# Changing a minibinder against a VapC family toxin

Our target is a type II toxin-antitoxin system VapC family toxin from Acidobacteriaceae.

Target sequence: MTTSIDSNVFLALWNQADTANLLASAMLDAAAGKGRLVITGVVYAELLAGRSARSLDQFFEATRIVIDWSIDEKILRLAGEAYQGYVLRRRRSHGTLSRRLLTDFLIGAHAESHGYSLLTFDQRGYKAAFPGVSIVPVKLPPL

Starting binder: DEEEIKELLEEIISIARHTPGMKWFVFVRLLILIEEAEDNGMSSEEILKKLKEVLKKLKEYASKYAELYREIEEENQ

Predicted complex (target, then binder):
Amino acid sequence: MTTSIDSNVFLALWNQADTANLLASAMLDAAAGKGRLVITGVVYAELLAGRSARSLDQFFEATRIVIDWSIDEKILRLAGEAYQGYVLRRRRSHGTLSRRLLTDFLIGAHAESHGYSLLTFDQRGYKAAFPGVSIVPVKLPPL
Amino acid sequence: DEEEIKELLEEIISIARHTPGMKWFVFVRLLILIEEAEDNGMSSEEILKKLKEVLKKLKEYASKYAELYREIEEENQ
């Protein structure tokens, strides 16, 4: 089983002040035990906002997390369609839904296109936009 | 000093090995420490302080993890 990982998991892991950092560590360890770990180039680009390329490259090499640099036409169409659906839902909610960036939809479309599971702390958002994507439950692993 | 640092590292690694899911947390904390030492330099005292903080957090979460797991099992009976 291959698991794609959202940026918010790494951000929690790296931010010592974040209450979810040990949960992020446990979730990543459990996912690594089930198979390969992958990120999109979109996630990589988002993480560069807070860390050097040298640091990120060392981390992903040491952890054997694969970076998929490819976003093809199919992924772009899926992301755009999901984003359009979100815009309509947000309009109907009169702005009560959280504002989201296209990057979230690229990450979800990549997972859908490849049949990957998605590890993210944004369970509700991805379930709404990509109901066919298997979202890893966020919980403590069994002892 | 170097011997105290070594002892702290061994204890941190031992806890991480015996607590499911904590290896990634330990690896990230050590990676950050190495980067900080390379960029700015660090005294042995500063390194010890950082390692003690990591160890404290590991012990707290290992304790909470075991307690929470027992509570879940009791509730499911």

Every structure here is predicted, and every effect on binding is computed from those structures rather than measured.

## 1. K23E, E35D, Y69S

We begin with binder Lys23, which forms a salt bridge with target Asp29; binder Glu35, which reaches target Arg51 and Ser55; and binder Tyr69, which rests on target Leu143. The predicted effect is negative, and the model cannot place the mutant reliably. Charge reversal near Asp29 could be responsible, as could either shortened side chain.

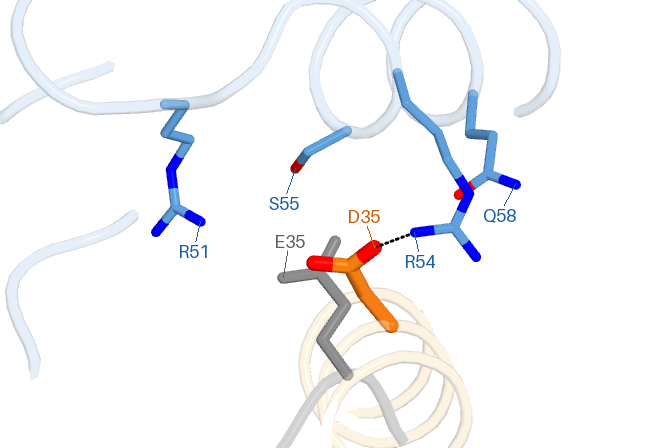
E35D near target Arg51, Arg54 and Ser55, with old side chains gray, new ones orange and target residues blue in all close-ups. Here and below, any dashes link polar atoms that lie close in one sampled model; a bond that most other predictions lack is treated as absent in the text.

## 2. V28Y, L31E

Binder Val28 sits against target Leu13, Trp14 and Phe59, and binder Leu31 also touches Phe59. This mutant underperforms badly in silico, with no trustworthy pose. A bulky ring may crowd this hydrophobic patch, and a carboxylate would be costly to bury there.

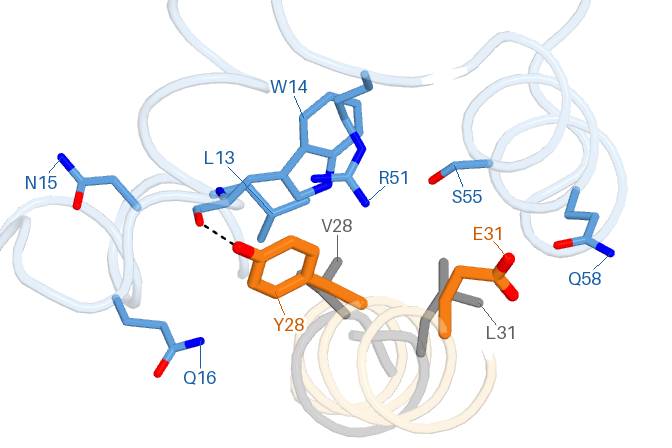
V28Y and L31E near target Leu13, Trp14 and Gln58.

## 3. R29M, E35L

Binder Arg29 hydrogen-bonds to the backbone of target Leu13 and Trp14, while binder Glu35 pairs with target Arg51. The predicted effect is neutral, so we keep the baseline.

The pose shifts: Met29 finds no lasting partner, but Leu35 lies against target Ser55, Gln58 and Phe59. New packing may offset the lost polar bonds.

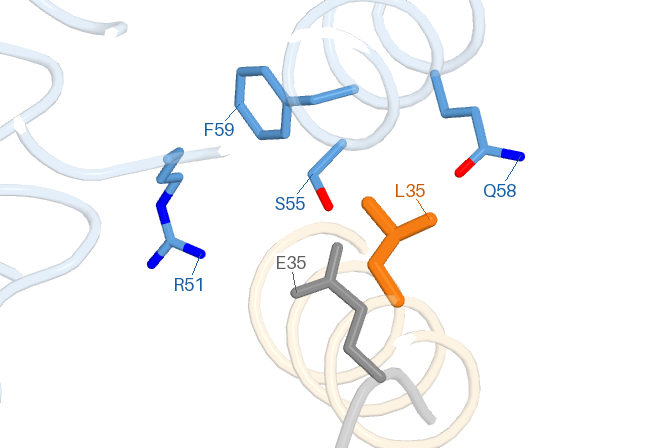
E35L among target Arg51, Ser55, Gln58 and Phe59.

## 4. Y61R

Here we have a single change, at a binder tyrosine that leans on target Leu22. By the model, the mutant is less likely to bind, and its placement is uncertain. A flexible, charged arginine probably covers leucine less well than an aromatic ring does.

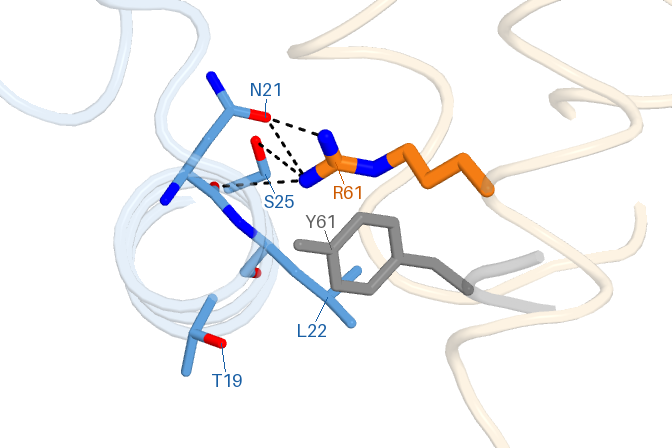
Y61R near target Asn21, Leu22 and Ser25.

## 5. F27K, R29K, E35M

Binder Phe27 covers target Phe59, Ala62 and Thr63; binder Arg29 and Glu35 make the polar contacts we just saw. The mutant underperforms in silico and has no dependable pose. I suspect the lysine placed on Phe27's largely nonpolar patch, though we cannot separate the changes.

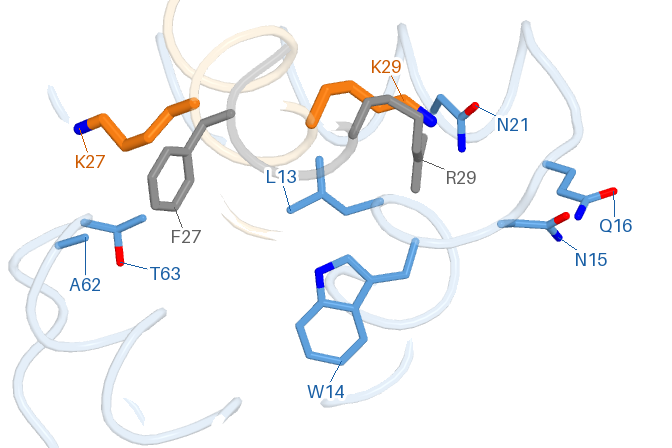
F27K and R29K near target Trp14, Gln16, Ala62 and Thr63.

## 6. K23H, K57L, Y65I

Binder Lys23 pairs with target Asp29, binder Lys57 hydrogen-bonds to target Gln16 and Asn21, and binder Tyr65 lies along target Leu140 to Leu143. The predicted effect is negative, with no convincing complex. Each change removes or weakens a polar group, so the cost may be shared.

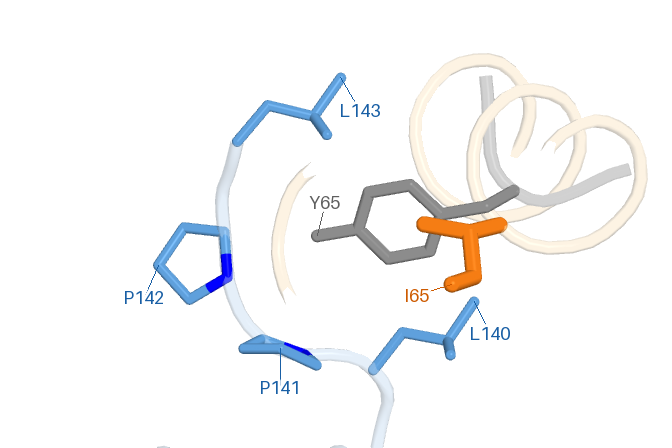
Y65I, overlaid on the baseline pose, beside target Leu140, Pro141 and Leu143.

## 7. K23Y, W24K

Next to binder Lys23 and its salt bridge, binder Trp24 spreads across a broad target surface that includes Leu13, Leu28, Leu37 and Phe59. The model rates this mutant less likely to bind and cannot settle its position. Putting a charge among those hydrophobic residues is one plausible cause.

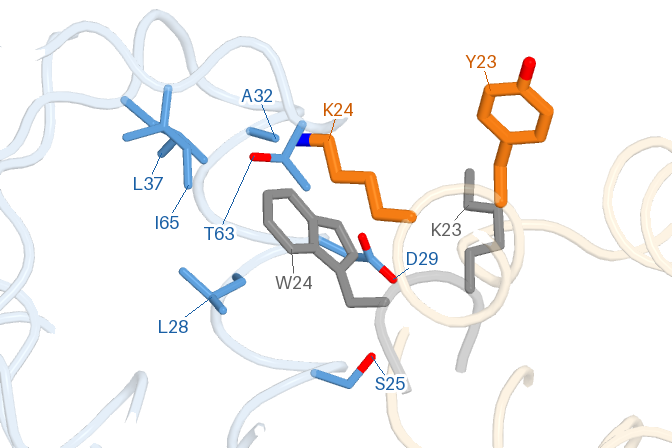
K23Y and W24K near target Leu28, Asp29 and Leu37.

## 8. F25Y, E35R

Binder Phe25 touches target Asn21 and Leu22, and binder Glu35 pairs with target Arg51. In silico, the mutant underperforms, and its pose is unreliable. Arg35 could be repelled by the target's arginine, although the added hydroxyl at binder position 25 may also matter.

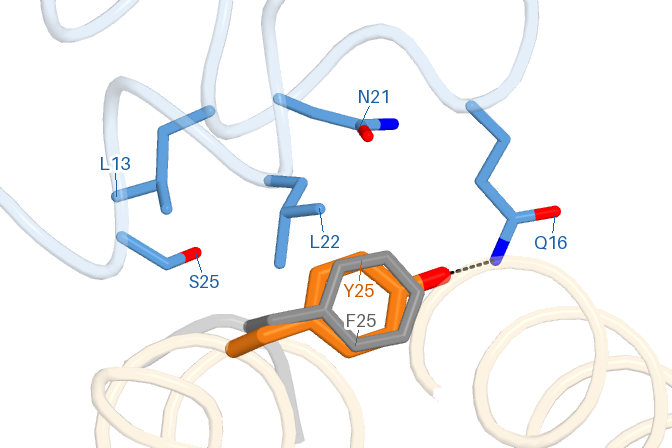
F25Y near target Gln16, Asn21 and Leu22.

## 9. W24A, R29Q

We return to binder Trp24, with its broad hydrophobic footprint, and binder Arg29, with its bonds to the target backbone. The predicted effect is positive, and this mutant becomes the baseline.

Ala24 touches just target Ser25, while Gln29 hydrogen-bonds to target Gln16. Binder Lys23 gives up its salt bridge, but it and binder Met22 gain backbone hydrogen bonds to target Asp29, and binder Ile32 meets target Trp14. Removing the bulky ring may let the helix seat more closely, though neither change is tested alone.

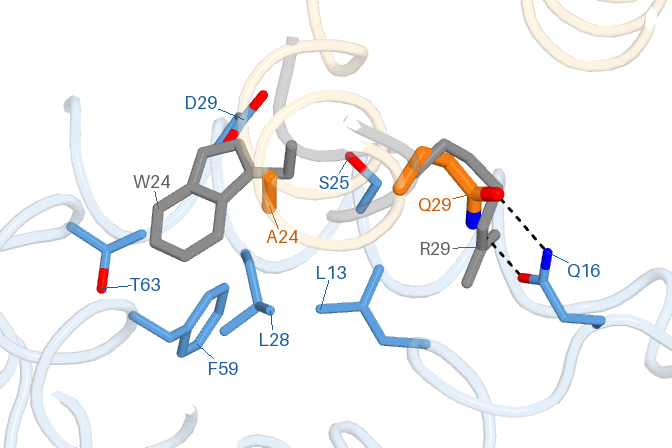
W24A and R29Q near target Gln16, Ser25 and Asp29.

## 10. A24E, E38D, L68M

Binder Ala24 touches target Ser25, binder Glu38 pairs with target Arg54, and binder Leu68 has no consistent partner. The mutant performs about like the baseline in silico, so we leave it behind.

Glu24 hydrogen-bonds to Ser25 but sits near the like charge of target Asp29. The backbone bonds to Asp29 give way to binder Lys23's salt bridge, and neither Asp38 nor Met68 holds a contact. Gains and losses may cancel.

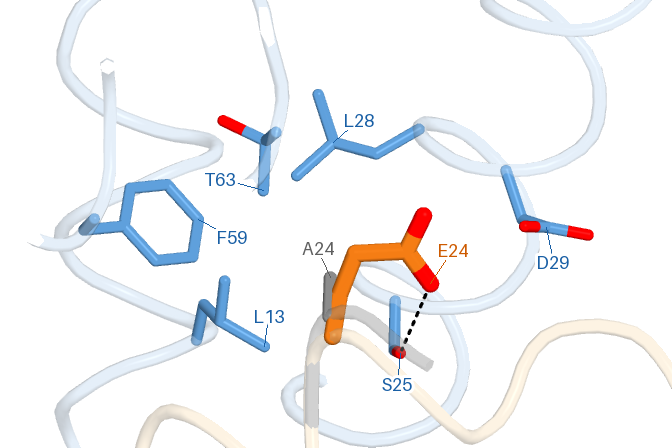
A24E beside target Ser25 and Asp29.

## 11. F25L, V28P, E38P

Along one binder helix, Phe25 meets target Asn21 and Leu22, Val28 fills the patch around target Trp14, and Glu38 reaches target Arg54. The predicted effect is strongly negative, and no credible pose emerges. Proline lacks the amide hydrogen a helix needs, so the two prolines probably distort this one.

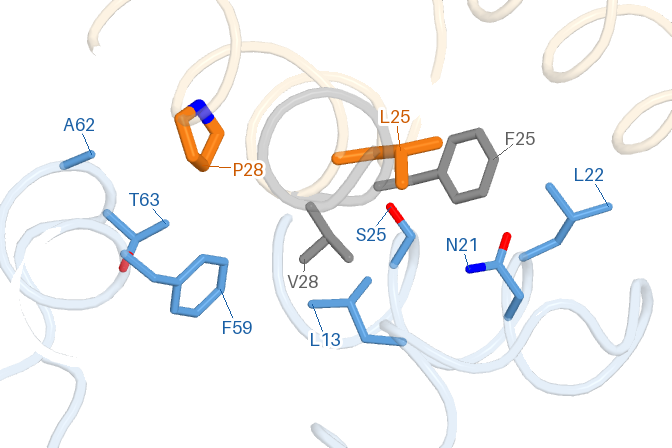
F25L and V28P near target Leu13, Leu22 and Phe59.

## 12. K23R, E75A, N76M

Binder Lys23 makes a backbone hydrogen bond to target Asp29, while binder Glu75 and Asn76 have no stable contacts. This mutant outperforms in silico, and we carry all three changes forward.

Arg23 keeps the backbone bond, and binder Ala24 adds another to Asp29. Ala75 rests on target Pro137, and Met76 nestles among target Ala30, Ala31, Lys34 and Val136. The nonpolar residues plausibly give the binder's last helix an extra anchor, though the credit belongs to the set.

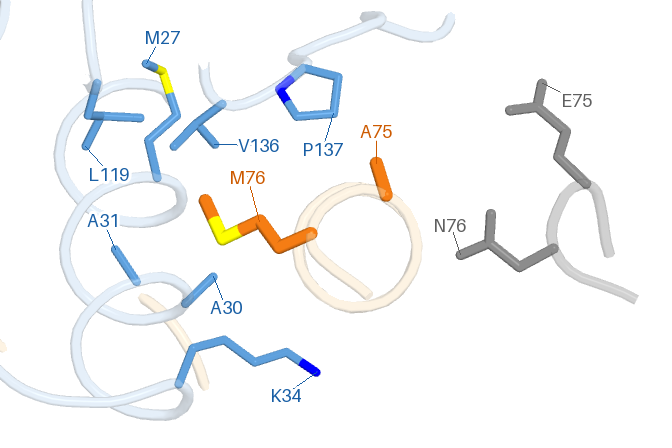
E75A and N76M near target Ala30, Val136 and Pro137, with the old binder overlaid on the new pose.

## 13. I72V, E73K, A75S

At that same end, binder Ile72 contacts target Ala26 and Met27, binder Glu73 grazes target Ala30 and Lys34, and binder Ala75 touches target Pro137. By the model, binding becomes less likely.

None of the new residues holds a contact, and some backbone bonds to target Asp29 disappear. A lysine near Lys34 or a more polar residue at Pro137 may loosen the anchor.

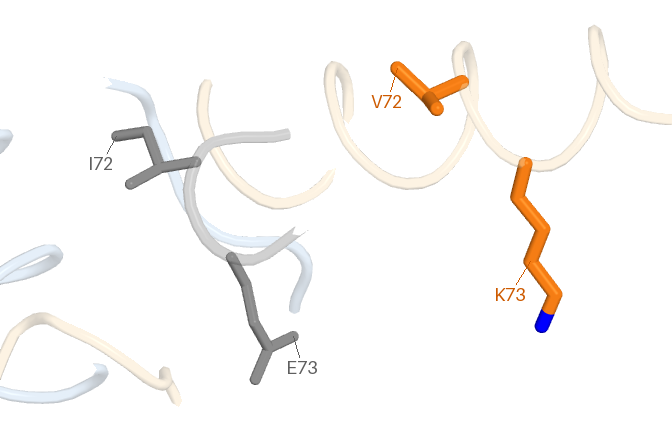
I72V and E73K, with the old binder overlaid on the new pose and no target residue near enough to draw.

## 14. F25D

Now we change only binder Phe25, which packs against target Asn21 and Leu22 and makes a backbone hydrogen bond to target Ser25. The predicted effect is strongly positive, giving us a new baseline.

Asp25 retains that bond and adds hydrogen bonds to target Gln16 and Asn21. Binder Lys57 also bonds to Gln16, binder Gln29 switches to packing against it, and binder Lys64 reaches target Leu22. A short carboxylate seems to suit these target amides better than a ring does.

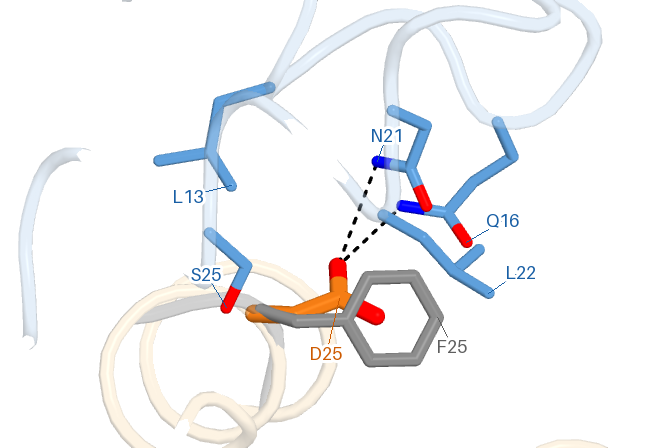
F25D beside target Gln16, Asn21 and Ser25.

## 15. I32A, E35F, Y69E

In this baseline, binder Ile32 touches target Trp14, binder Glu35 hydrogen-bonds to target Ser52 and Ser55, and binder Tyr69 lies over target Asp29 and Ala30. The mutant is much less likely to bind, by the model, and has no reliable pose. Lost packing, lost hydrogen bonds and a new acid near Asp29 could all contribute.

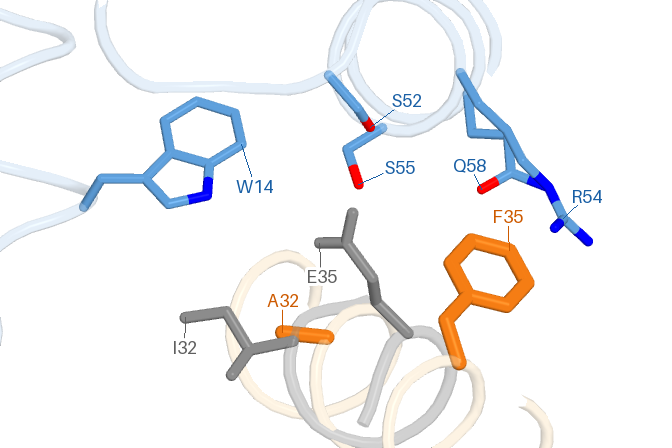
I32A and E35F, overlaid on the baseline pose, near target Trp14, Ser52 and Ser55.

## 16. R23N

Binder Arg23 makes a backbone hydrogen bond to target Asp29. With asparagine there, predicted binding is essentially unchanged, and the baseline stays. The bond survives, and binder Gly21 adds one to Asp29, suggesting that positive charge is dispensable here.

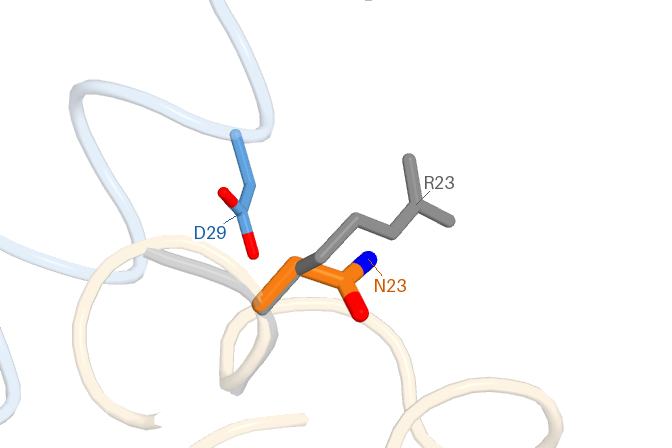
R23N beside target Asp29.

## 17. E38Q

This change neutralizes binder Glu38, the salt-bridge partner of target Arg54. We see no appreciable predicted effect and keep the glutamate. Gln38 only brushes Arg54, so this bridge probably contributes little.

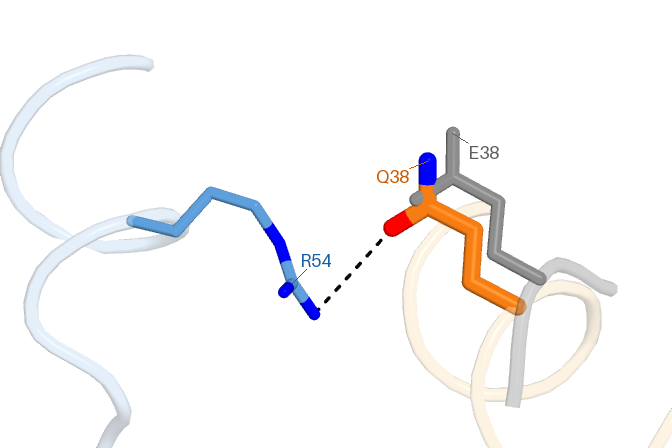
E38Q beside target Arg54.

## 18. R23V

Back to binder Arg23 and its backbone bond to target Asp29. The valine mutant underperforms sharply in silico, and the model cannot position it with confidence.

Because asparagine is tolerated, lost charge is an unlikely explanation. Valine branches close to the backbone and may disturb the helix's first turn, but we have no contacts to confirm that.

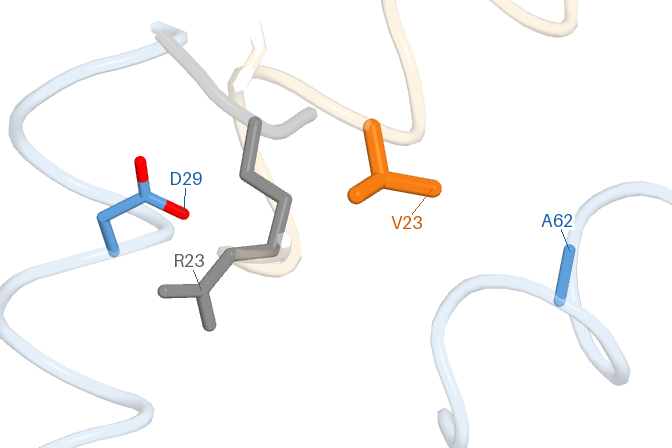
R23V near target Asp29 and Ala62.

## 19. Y69F, I72V

Binder Tyr69 covers target Asp29 and Ala30, and binder Ile72 touches target Ala26, Met27, Ala30 and Val138. In silico, the mutant is roughly level with the baseline, which we retain.

Phe69 keeps the same partners, and Val72 loses only Ala26. The hydroxyl looks dispensable, and I72V alone probably does not explain mutant 13.

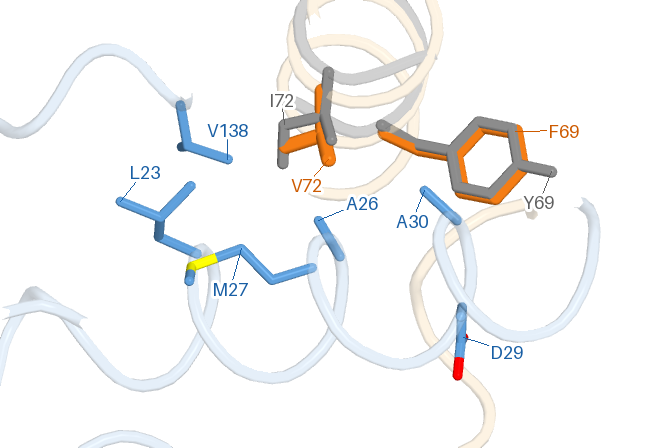
Y69F and I72V near target Ala26, Met27, Asp29 and Ala30.

## What the predictions favor

Our best design is mutant 14, carrying K23R, W24A, F25D, R29Q, E75A and N76M. It far outperforms the starting binder in silico, with a confidently modelled interface.

Final sequence: DEEEIKELLEEIISIARHTPGMRADVFVQLLILIEEAEDNGMSSEEILKKLKEVLKKLKEYASKYAELYREIEEAMQ

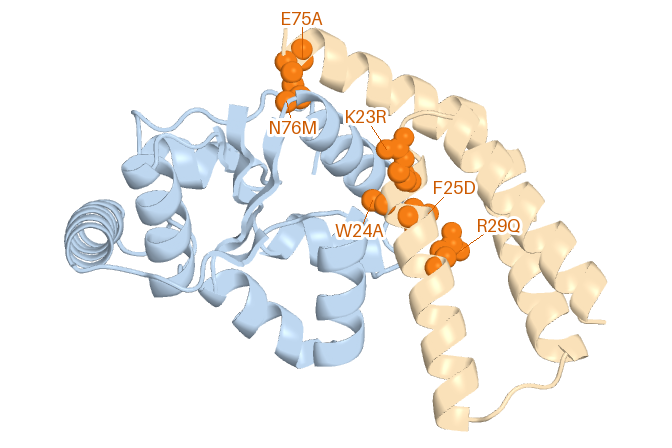
The final complex, with the target pale blue, the binder pale orange and the changed side chains as orange spheres.

So what does this target want? The predictions favor a binder helix whose first turn offers backbone hydrogen bonds to target Asp29, with arginine or asparagine at binder position 23 and a small alanine at 24. The clearest single gain is aspartate at binder position 25, facing target Gln16 and Asn21 alongside binder Lys57.

They also favor hydrophobic residues at binder positions 27, 28, 31 and 32, covering target Leu13, Trp14 and Phe59. On the last binder helix, Tyr61 covers target Leu22, an aromatic at 69 lies over target Ala30, and nonpolar residues at 72, 75 and 76 extend the interface toward target Val136, Pro137 and Val138. The binder's salt bridge to target Arg54 appears optional.

By the model, avoid valine at binder position 23 and arginine at 61. From the combined changes, with less certainty, avoid prolines within the contact helix, charges on the hydrophobic patch, and side chains that set like charges against target Asp29, Lys34 or Arg51.